The starting design is a 63-residue minibinder with two helices, modelled against a BZIP domain-containing protein from Gnathostomata.

Target: MPAPLLGPPPAPGGLGGPRGKRESSTRDARRAQALRIPLATEAIVNLPVDDFNELVSRHRLSEQQLALARDIRRRGKNKVAAQNCRQRKLENVARLEGELGGLRAERQRLAGEREEVGRQLRQAERRVAELARQVFAALRDPQDRPYSPDEFSLRQTPDGGVYLEPCGAGGREGDD

Starting design: SMLNLSPALKAIVRGIINVLDLLDMGERTPSSESKRATIAETNDGIDQVLEDDKEWREAEANA

In silico complex, binder last:
Amino acid sequence: MPAPLLGPPPAPGGLGGPRGKRESSTRDARRAQALRIPLATEAIVNLPVDDFNELVSRHRLSEQQLALARDIRRRGKNKVAAQNCRQRKLENVARLEGELGGLRAERQRLAGEREEVGRQLRQAERRVAELARQVFAALRDPQDRPYSPDEFSLRQTPDGGVYLEPCGAGGREGDD
Amino acid sequence: SMLNLSPALKAIVRGIINVLDLLDMGERTPSSESKRATIAETNDGIDQVLEDDKEWREAEANA
């Protein structure tokens, strides 16, 4: 997997909402300390629900302590979910930009192949035109003069006969 | 009107007409792969006509 092209982490002063998330987390730690909650803020937010409920019961938190702990946990979980959502979006954009770059390179390669095939076809056309001119110059009328390729074109019957057809007849009535 | 061509010259003219038909088919073909196949077939046809022409001219010079 190529190195992740994650966007830069949000600047501390530019994090979502009018209040910085770093500032909110610090405030929650102070409030927990002031109410003497015997749990670290990180444990409050990150413990699985069963472990959190066990600690709440074991430590016999007061109603006020429990309300704050639940608020801290709710805000922390929402913050982590928002951060994960933003990070997944940035990872998806980086992946899609890489895929687009690959498709553009392939399109350019195919365009180059198409141009080269076109050049080869035009070269073959020029070779045939020169050869036809040389053969036409070898054709003679009954007065031993060459036929003009501007006035005649070569045609072939289904059984392999060859005849000259006048150029510029215009109508469908030019055959004999 | 029908031309009185030697058998060698008739073969050369037939080869040229066949190559022109291949070129027309190649111009109408949309696929690059198919165009390459047609170009290769065209160039083989041209080479054959050139060889026939060379033999015809050598035979005329020795006659």

The binder's opening loop lies against the target's strands, where binder L3 makes a backbone hydrogen bond with target V162. Helix 1 spans those strands and the target's helix, resting I16 on target L131, A132 and V135. Helix 2 follows the target's helix from V117 to A138, with binder N43 and D47 engaging target R127. All structures and binding effects here are computed rather than measured.

Problem: I need a binder at least as good as the starting design. Does the S1M, W56F variant clear that bar?

Solution: Yes, it is predicted to match it. Loop residue S1 grazes target V162, Y163 and L164, while W56 in helix 2 rests on target A138. The variant cannot be placed reliably, so the tie goes unexplained. Ties are not carried forward, and the start remains the running best.

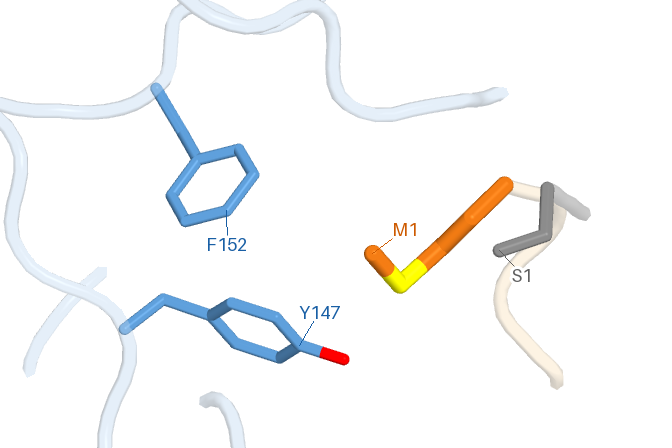
S1M near target Y147 and F152, with the old side chain gray, the new one orange and target residues blue. Only one of the repeated predictions is pictured each time, with dashes for its possible hydrogen bonds; the text counts only contacts that most of the models share.

Problem: Is binding preserved in the I46M variant?

Solution: No, predicted binding is reduced. I46 in helix 2 sits against target R127 and V128. Methionine's placement is uncertain, but its longer, flexible chain may fit less well than branched isoleucine. I46 stays.

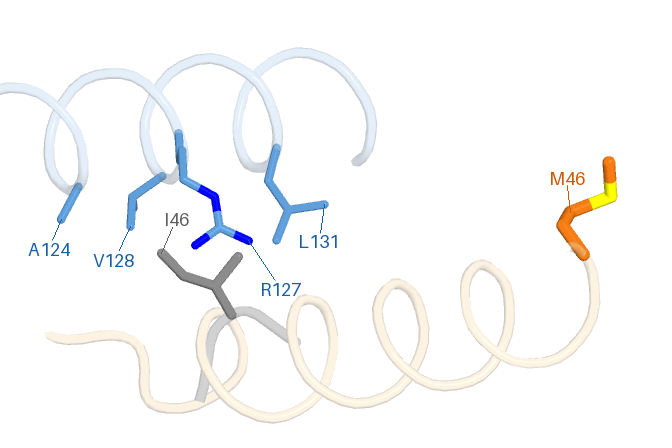
I46M, laid onto the earlier pose, with target A124, R127, V128 and L131.

Problem: How does binding shift, if at all, with G26A?

Solution: It shifts sharply upward in the model, making this the running best. Glycine and alanine both only brush target L121, so contacts do not explain the gain. Alanine favors helical structure and may steady helix 1.

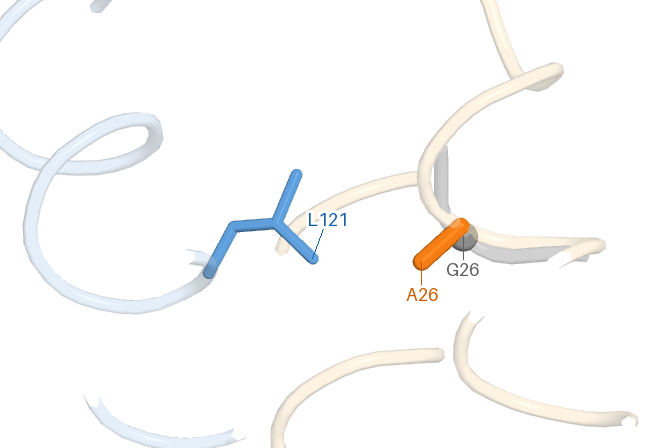
G26A beside target L121.

Problem: Is the R14S, L20F variant worse at binding than the running best?

Solution: No, they are predicted to be comparable. In helix 1, R14 hydrogen-bonds to the backbone of target G160, whereas serine only skims target Q156. F20 keeps leucine's contact with target V128 and adds A132. The replacements may be neutral or may cancel, and neither is kept.

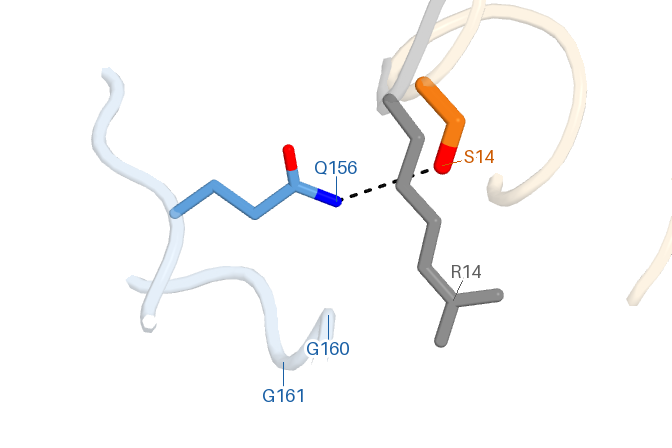
R14S with target Q156, G160 and G161.

Problem: Are L3K and D47E together likely to hurt the interaction?

Solution: No, it is expected to stay the same. Lysine trades the loop's contacts at target Y147, V162 and L164 for a backbone hydrogen bond to R140, packing against P142 and a salt bridge to D144. E47 preserves the salt bridge to target R127. Binder M2 and R57 gain contacts with target V162 and Q134, respectively, so rearrangement may compensate. The variant is set aside.

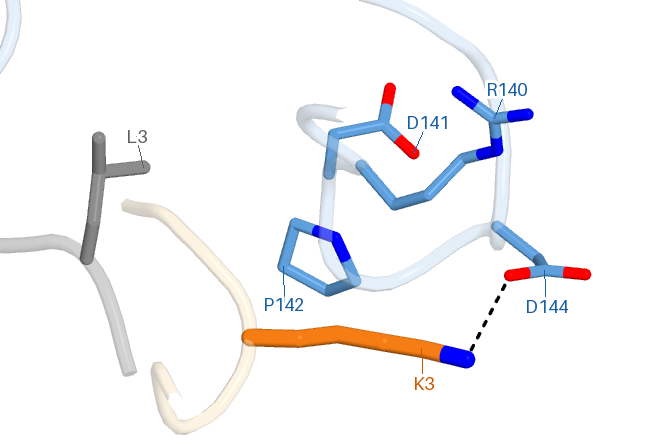
L3K, with the old binder laid onto the new pose, near target R140, P142 and D144.

Problem: Does I17V make the binder less effective?

Solution: No, it is modelled as about equally effective. The shorter helix 1 side chain loses target R155 but still reaches L154 and Q156, which apparently suffices. I17 stays.

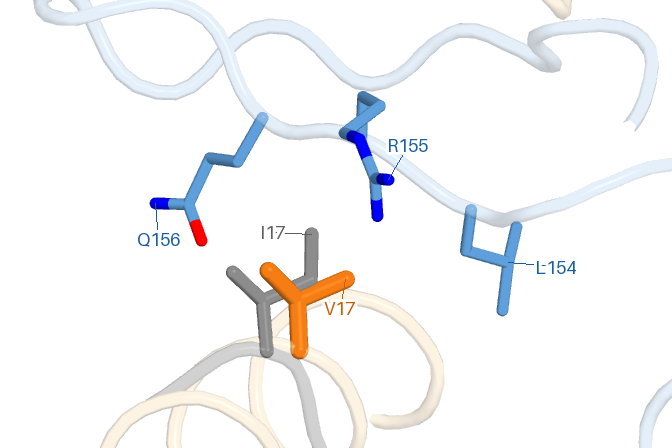
I17V against target L154, R155 and Q156.

Problem: Does the N43H variant at least match the running best?

Solution: No, its predicted binding falls short. Histidine retains this helix 2 position's hydrogen bond to target R127 and adds contact with Q123 and A124. The contacts do not explain the decline, though the bulkier ring may sit awkwardly. N43 stays.

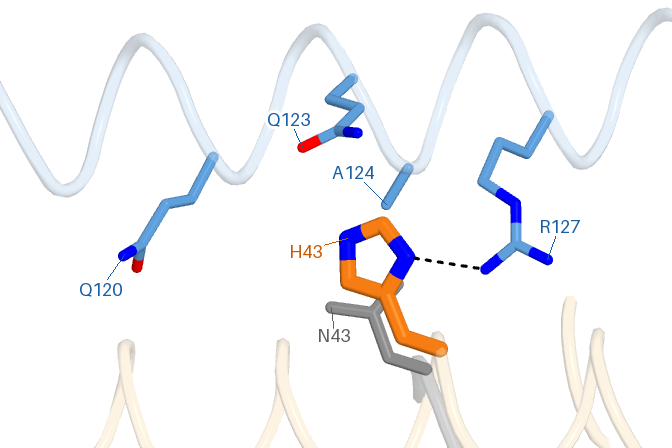
N43H among target Q120, Q123, A124 and R127.

Problem: Is binding preserved with I39S and I46R?

Solution: No, it is predicted to fall steeply, and both are dropped. In helix 2, I39 covers target Q120 and L121, and I46 covers target R127 and V128. No reliable arrangement emerges for the variant. Serine may sacrifice hydrophobic packing and arginine may repel target R127, but their effects cannot be separated.

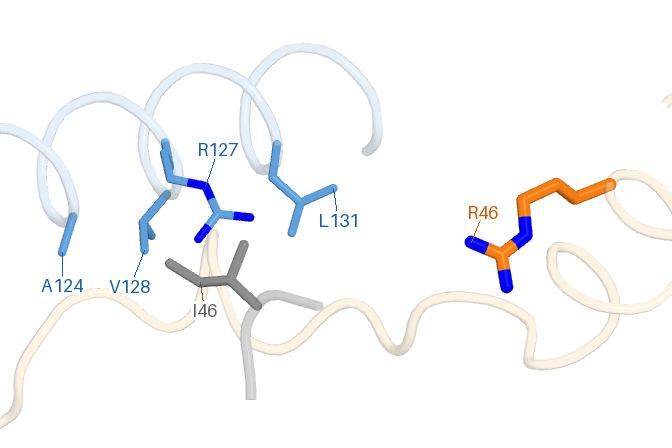
I46R, laid onto the earlier pose, with target A124, R127, V128 and L131.

Problem: Which way, if any, does S1A move binding?

Solution: Computed binding hardly moves. Serine lightly touches target Y163 and L164, while alanine forms a backbone hydrogen bond with the latter. Binder R57 also bonds to the backbone of target Q134. These additions bring no clear benefit, and S1 stays.

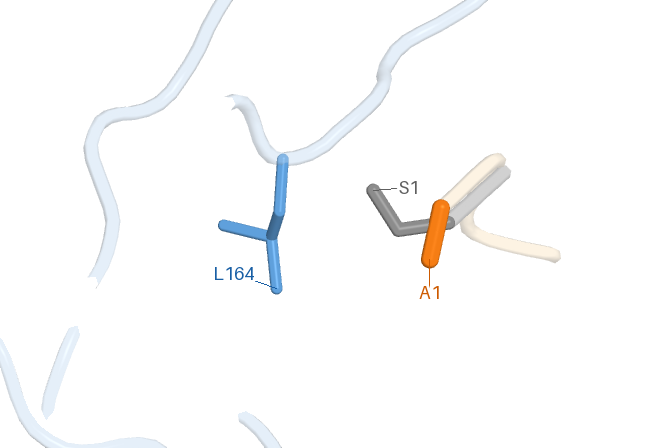
S1A beside target L164.

Problem: Is the S32T, D53L variant worse than the running best?

Solution: No, it is predicted to bind better and becomes the running best. In helix 2, S32 only grazes the target, whereas threonine settles against target E113 and V117. D53 has no lasting contact, whereas leucine meets target Q134. Binder L3, L5 and I46 gain packing, although R36 loses its salt bridge to target E113. Added nonpolar surface may help, but neither replacement can be credited alone.

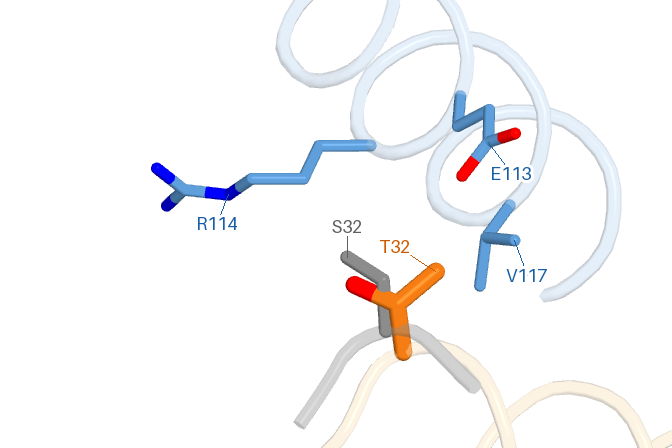
S32T with target E113, R114 and V117.

Problem: Is L9V likely to hurt the interaction?

Solution: Yes, the prediction is that it does. L9 in helix 1 leans on target L139, which valine scarcely reaches. Binder L3 and R14 also lose packing against target V162 and G160, respectively. Leucine's length probably helps seat this region, and it stays.

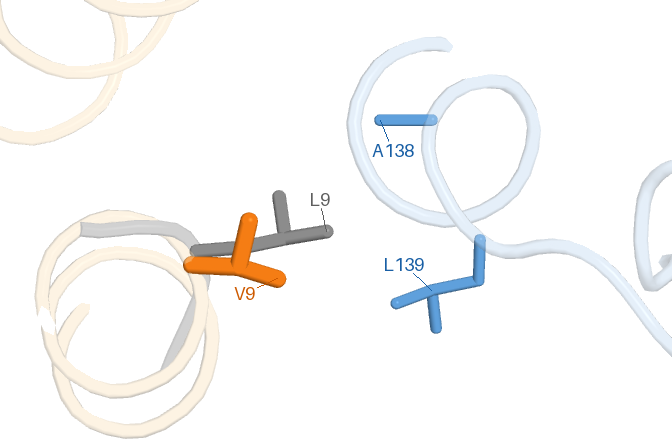
L9V near target A138 and L139.

Problem: Do D24S and I46T make the binder less effective?

Solution: No, it is computed to be about as effective. Position 24 in helix 1 makes no persistent contact either way. T46 loses target V128 but holds R127 and L131. Unlike methionine and arginine, threonine branches near the backbone as isoleucine does, which may explain the tolerance. Neither replacement is kept.

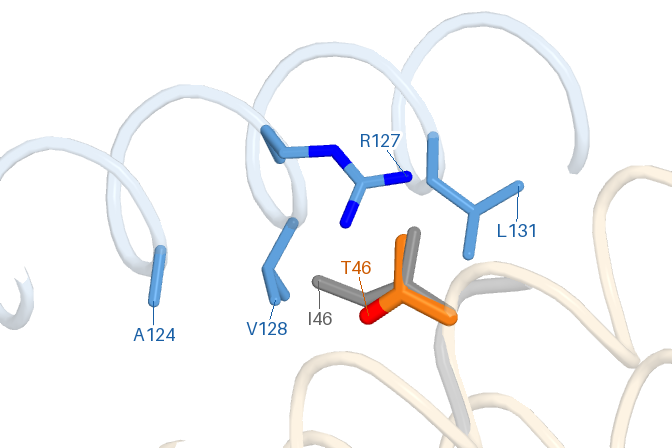
I46T with target A124, R127, V128 and L131.

Problem: Does the T32H, R57S variant clear the bar set by the running best?

Solution: Yes, it is predicted to match it. Histidine exchanges target E113 and V117 for R114, while serine gives up binder R57's hydrogen bond to target Q134. These outer positions of helix 2 seem adaptable. The running best stands.

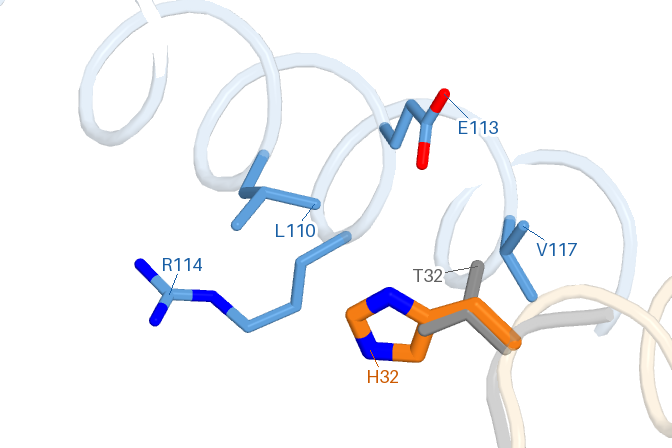
T32H near target L110, E113, R114 and V117.

Problem: Is binding preserved in the N18S variant?

Solution: Yes, it is essentially preserved in the model. Neither side chain at this helix 1 position steadily engages the target, so there is probably little to lose. N18 stays.

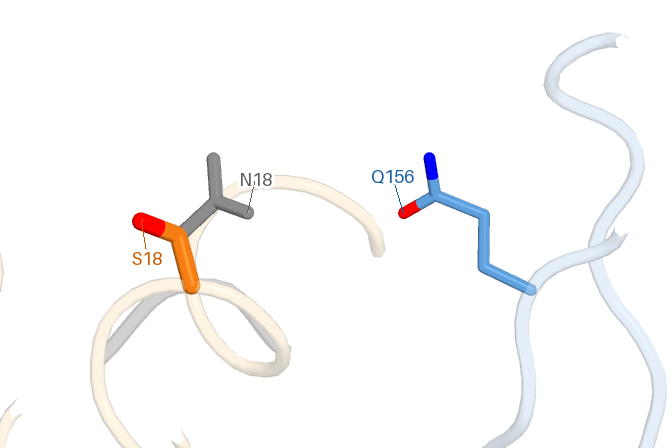
N18S near target Q156.

Problem: How does binding shift, if at all, with I16F?

Solution: Predicted binding shifts upward, and this variant becomes the running best. Phenylalanine keeps isoleucine's contacts with target L131, A132 and V135 and extends to L154. The ring plausibly fills hydrophobic space between the target's helix and strand, outweighing the contacts lost by binder I12 with target V135 and by binder V19 and L20 with target V128.

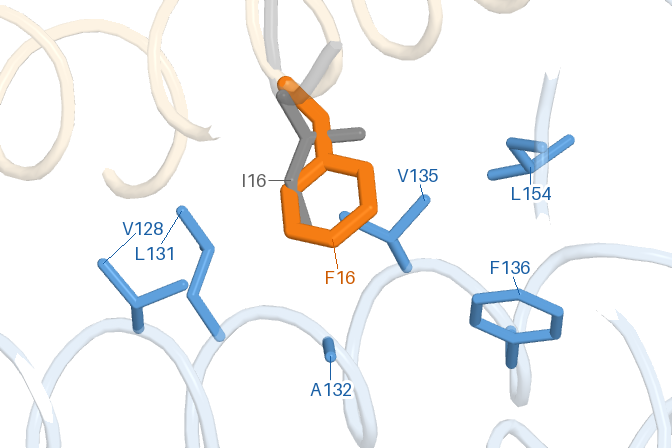
I16F among target L131, A132, V135, F136 and L154.

Problem: Is the K35A, D47H variant worse than the running best?

Solution: No, their predicted binding is comparable. In helix 2, alanine retains little of lysine's contact with target V117, and histidine loses the salt bridge to target R127. That bridge appears dispensable, perhaps because water competes for the charges. Neither replacement is kept.

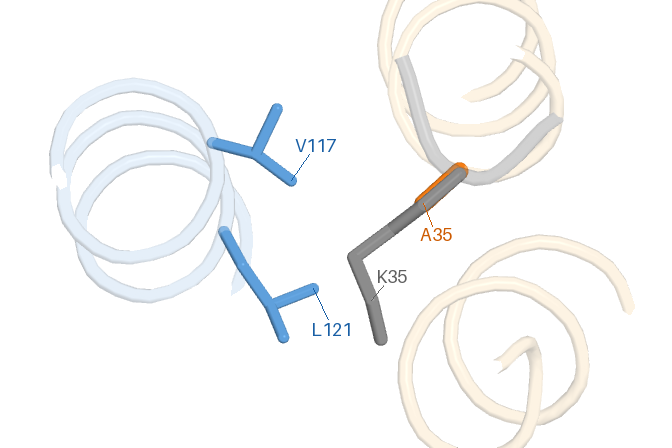
K35A with target V117 and L121.

Problem: Is L3D likely to hurt the interaction?

Solution: No, it is expected to stay about the same. Aspartate abandons leucine's backbone bond to target V162 and its packing against V162 and L164. Binder M2 takes up that packing, which may compensate. L3 stays.

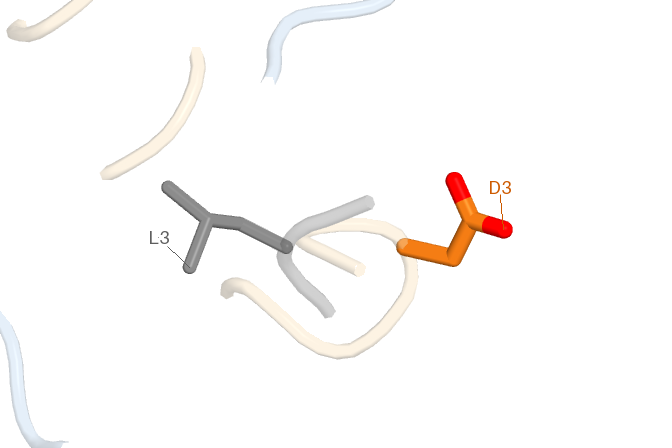
L3D, with the old binder laid onto the new pose and no target residue close enough to draw.

Problem: Does R14E render the binder less effective?

Solution: No, it is modelled as similarly effective. Arginine's contact with target G160 gives way to a glutamate hydrogen bond with target Q156. Binder L5 and I17 lose packing against target L139 and Q156, respectively. Together with the serine variant, this suggests position 14 needs no positive charge. R14 stays.

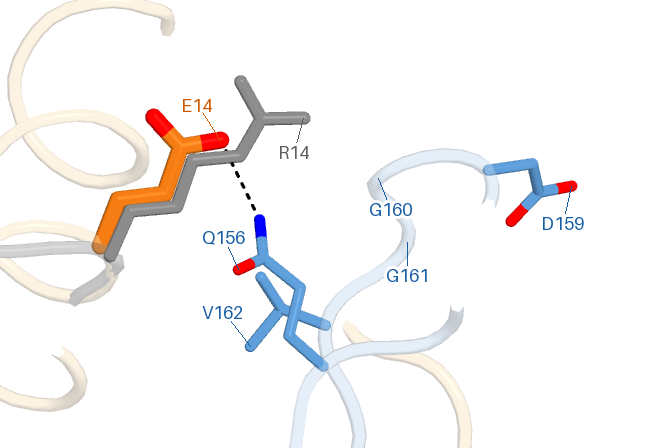
R14E near target Q156, D159, G160 and V162.

The best design overall carries G26A, S32T, D53L and I16F. It is predicted to bind far better than the start, with a confidently modelled interface.

Final design: SMLNLSPALKAIVRGFINVLDLLDMAERTPSTESKRATIAETNDGIDQVLEDLKEWREAEANA

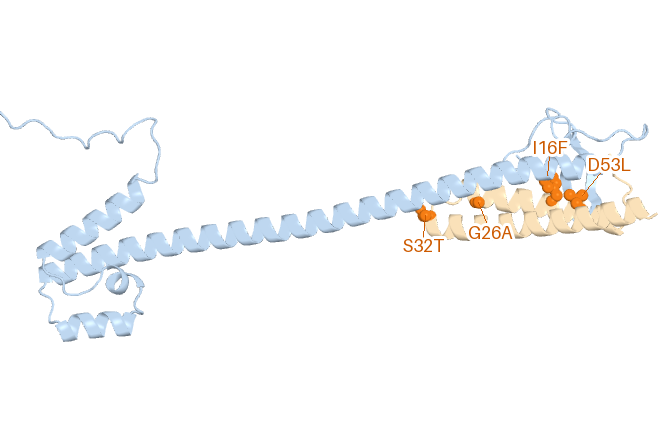
The final complex, with the target pale blue, the binder pale orange and side chains that differ from the start as orange spheres.

Against this target, the predictions favor hydrophobic coverage of both the helix and the strands. On binder helix 1, that means an aromatic ring at 16 spanning target L131, V135 and L154, a leucine at 9 long enough to reach target L139, and alanine rather than glycine at 26. On helix 2, they favor asparagine at 43 facing target R127, a compact branched side chain at 46, and T32 with L53, a pair whose benefit is seen only together. Keeping binder I39 against target L121 is prudent, though it is never changed alone.

Binder positions 1, 3, 14, 18 and 47 appear forgiving, and extra hydrogen bonds or salt bridges do not reliably improve predicted binding. The changes to avoid are shortening L9, putting histidine at 43, and placing a long side chain at 46, especially arginine combined with serine at 39.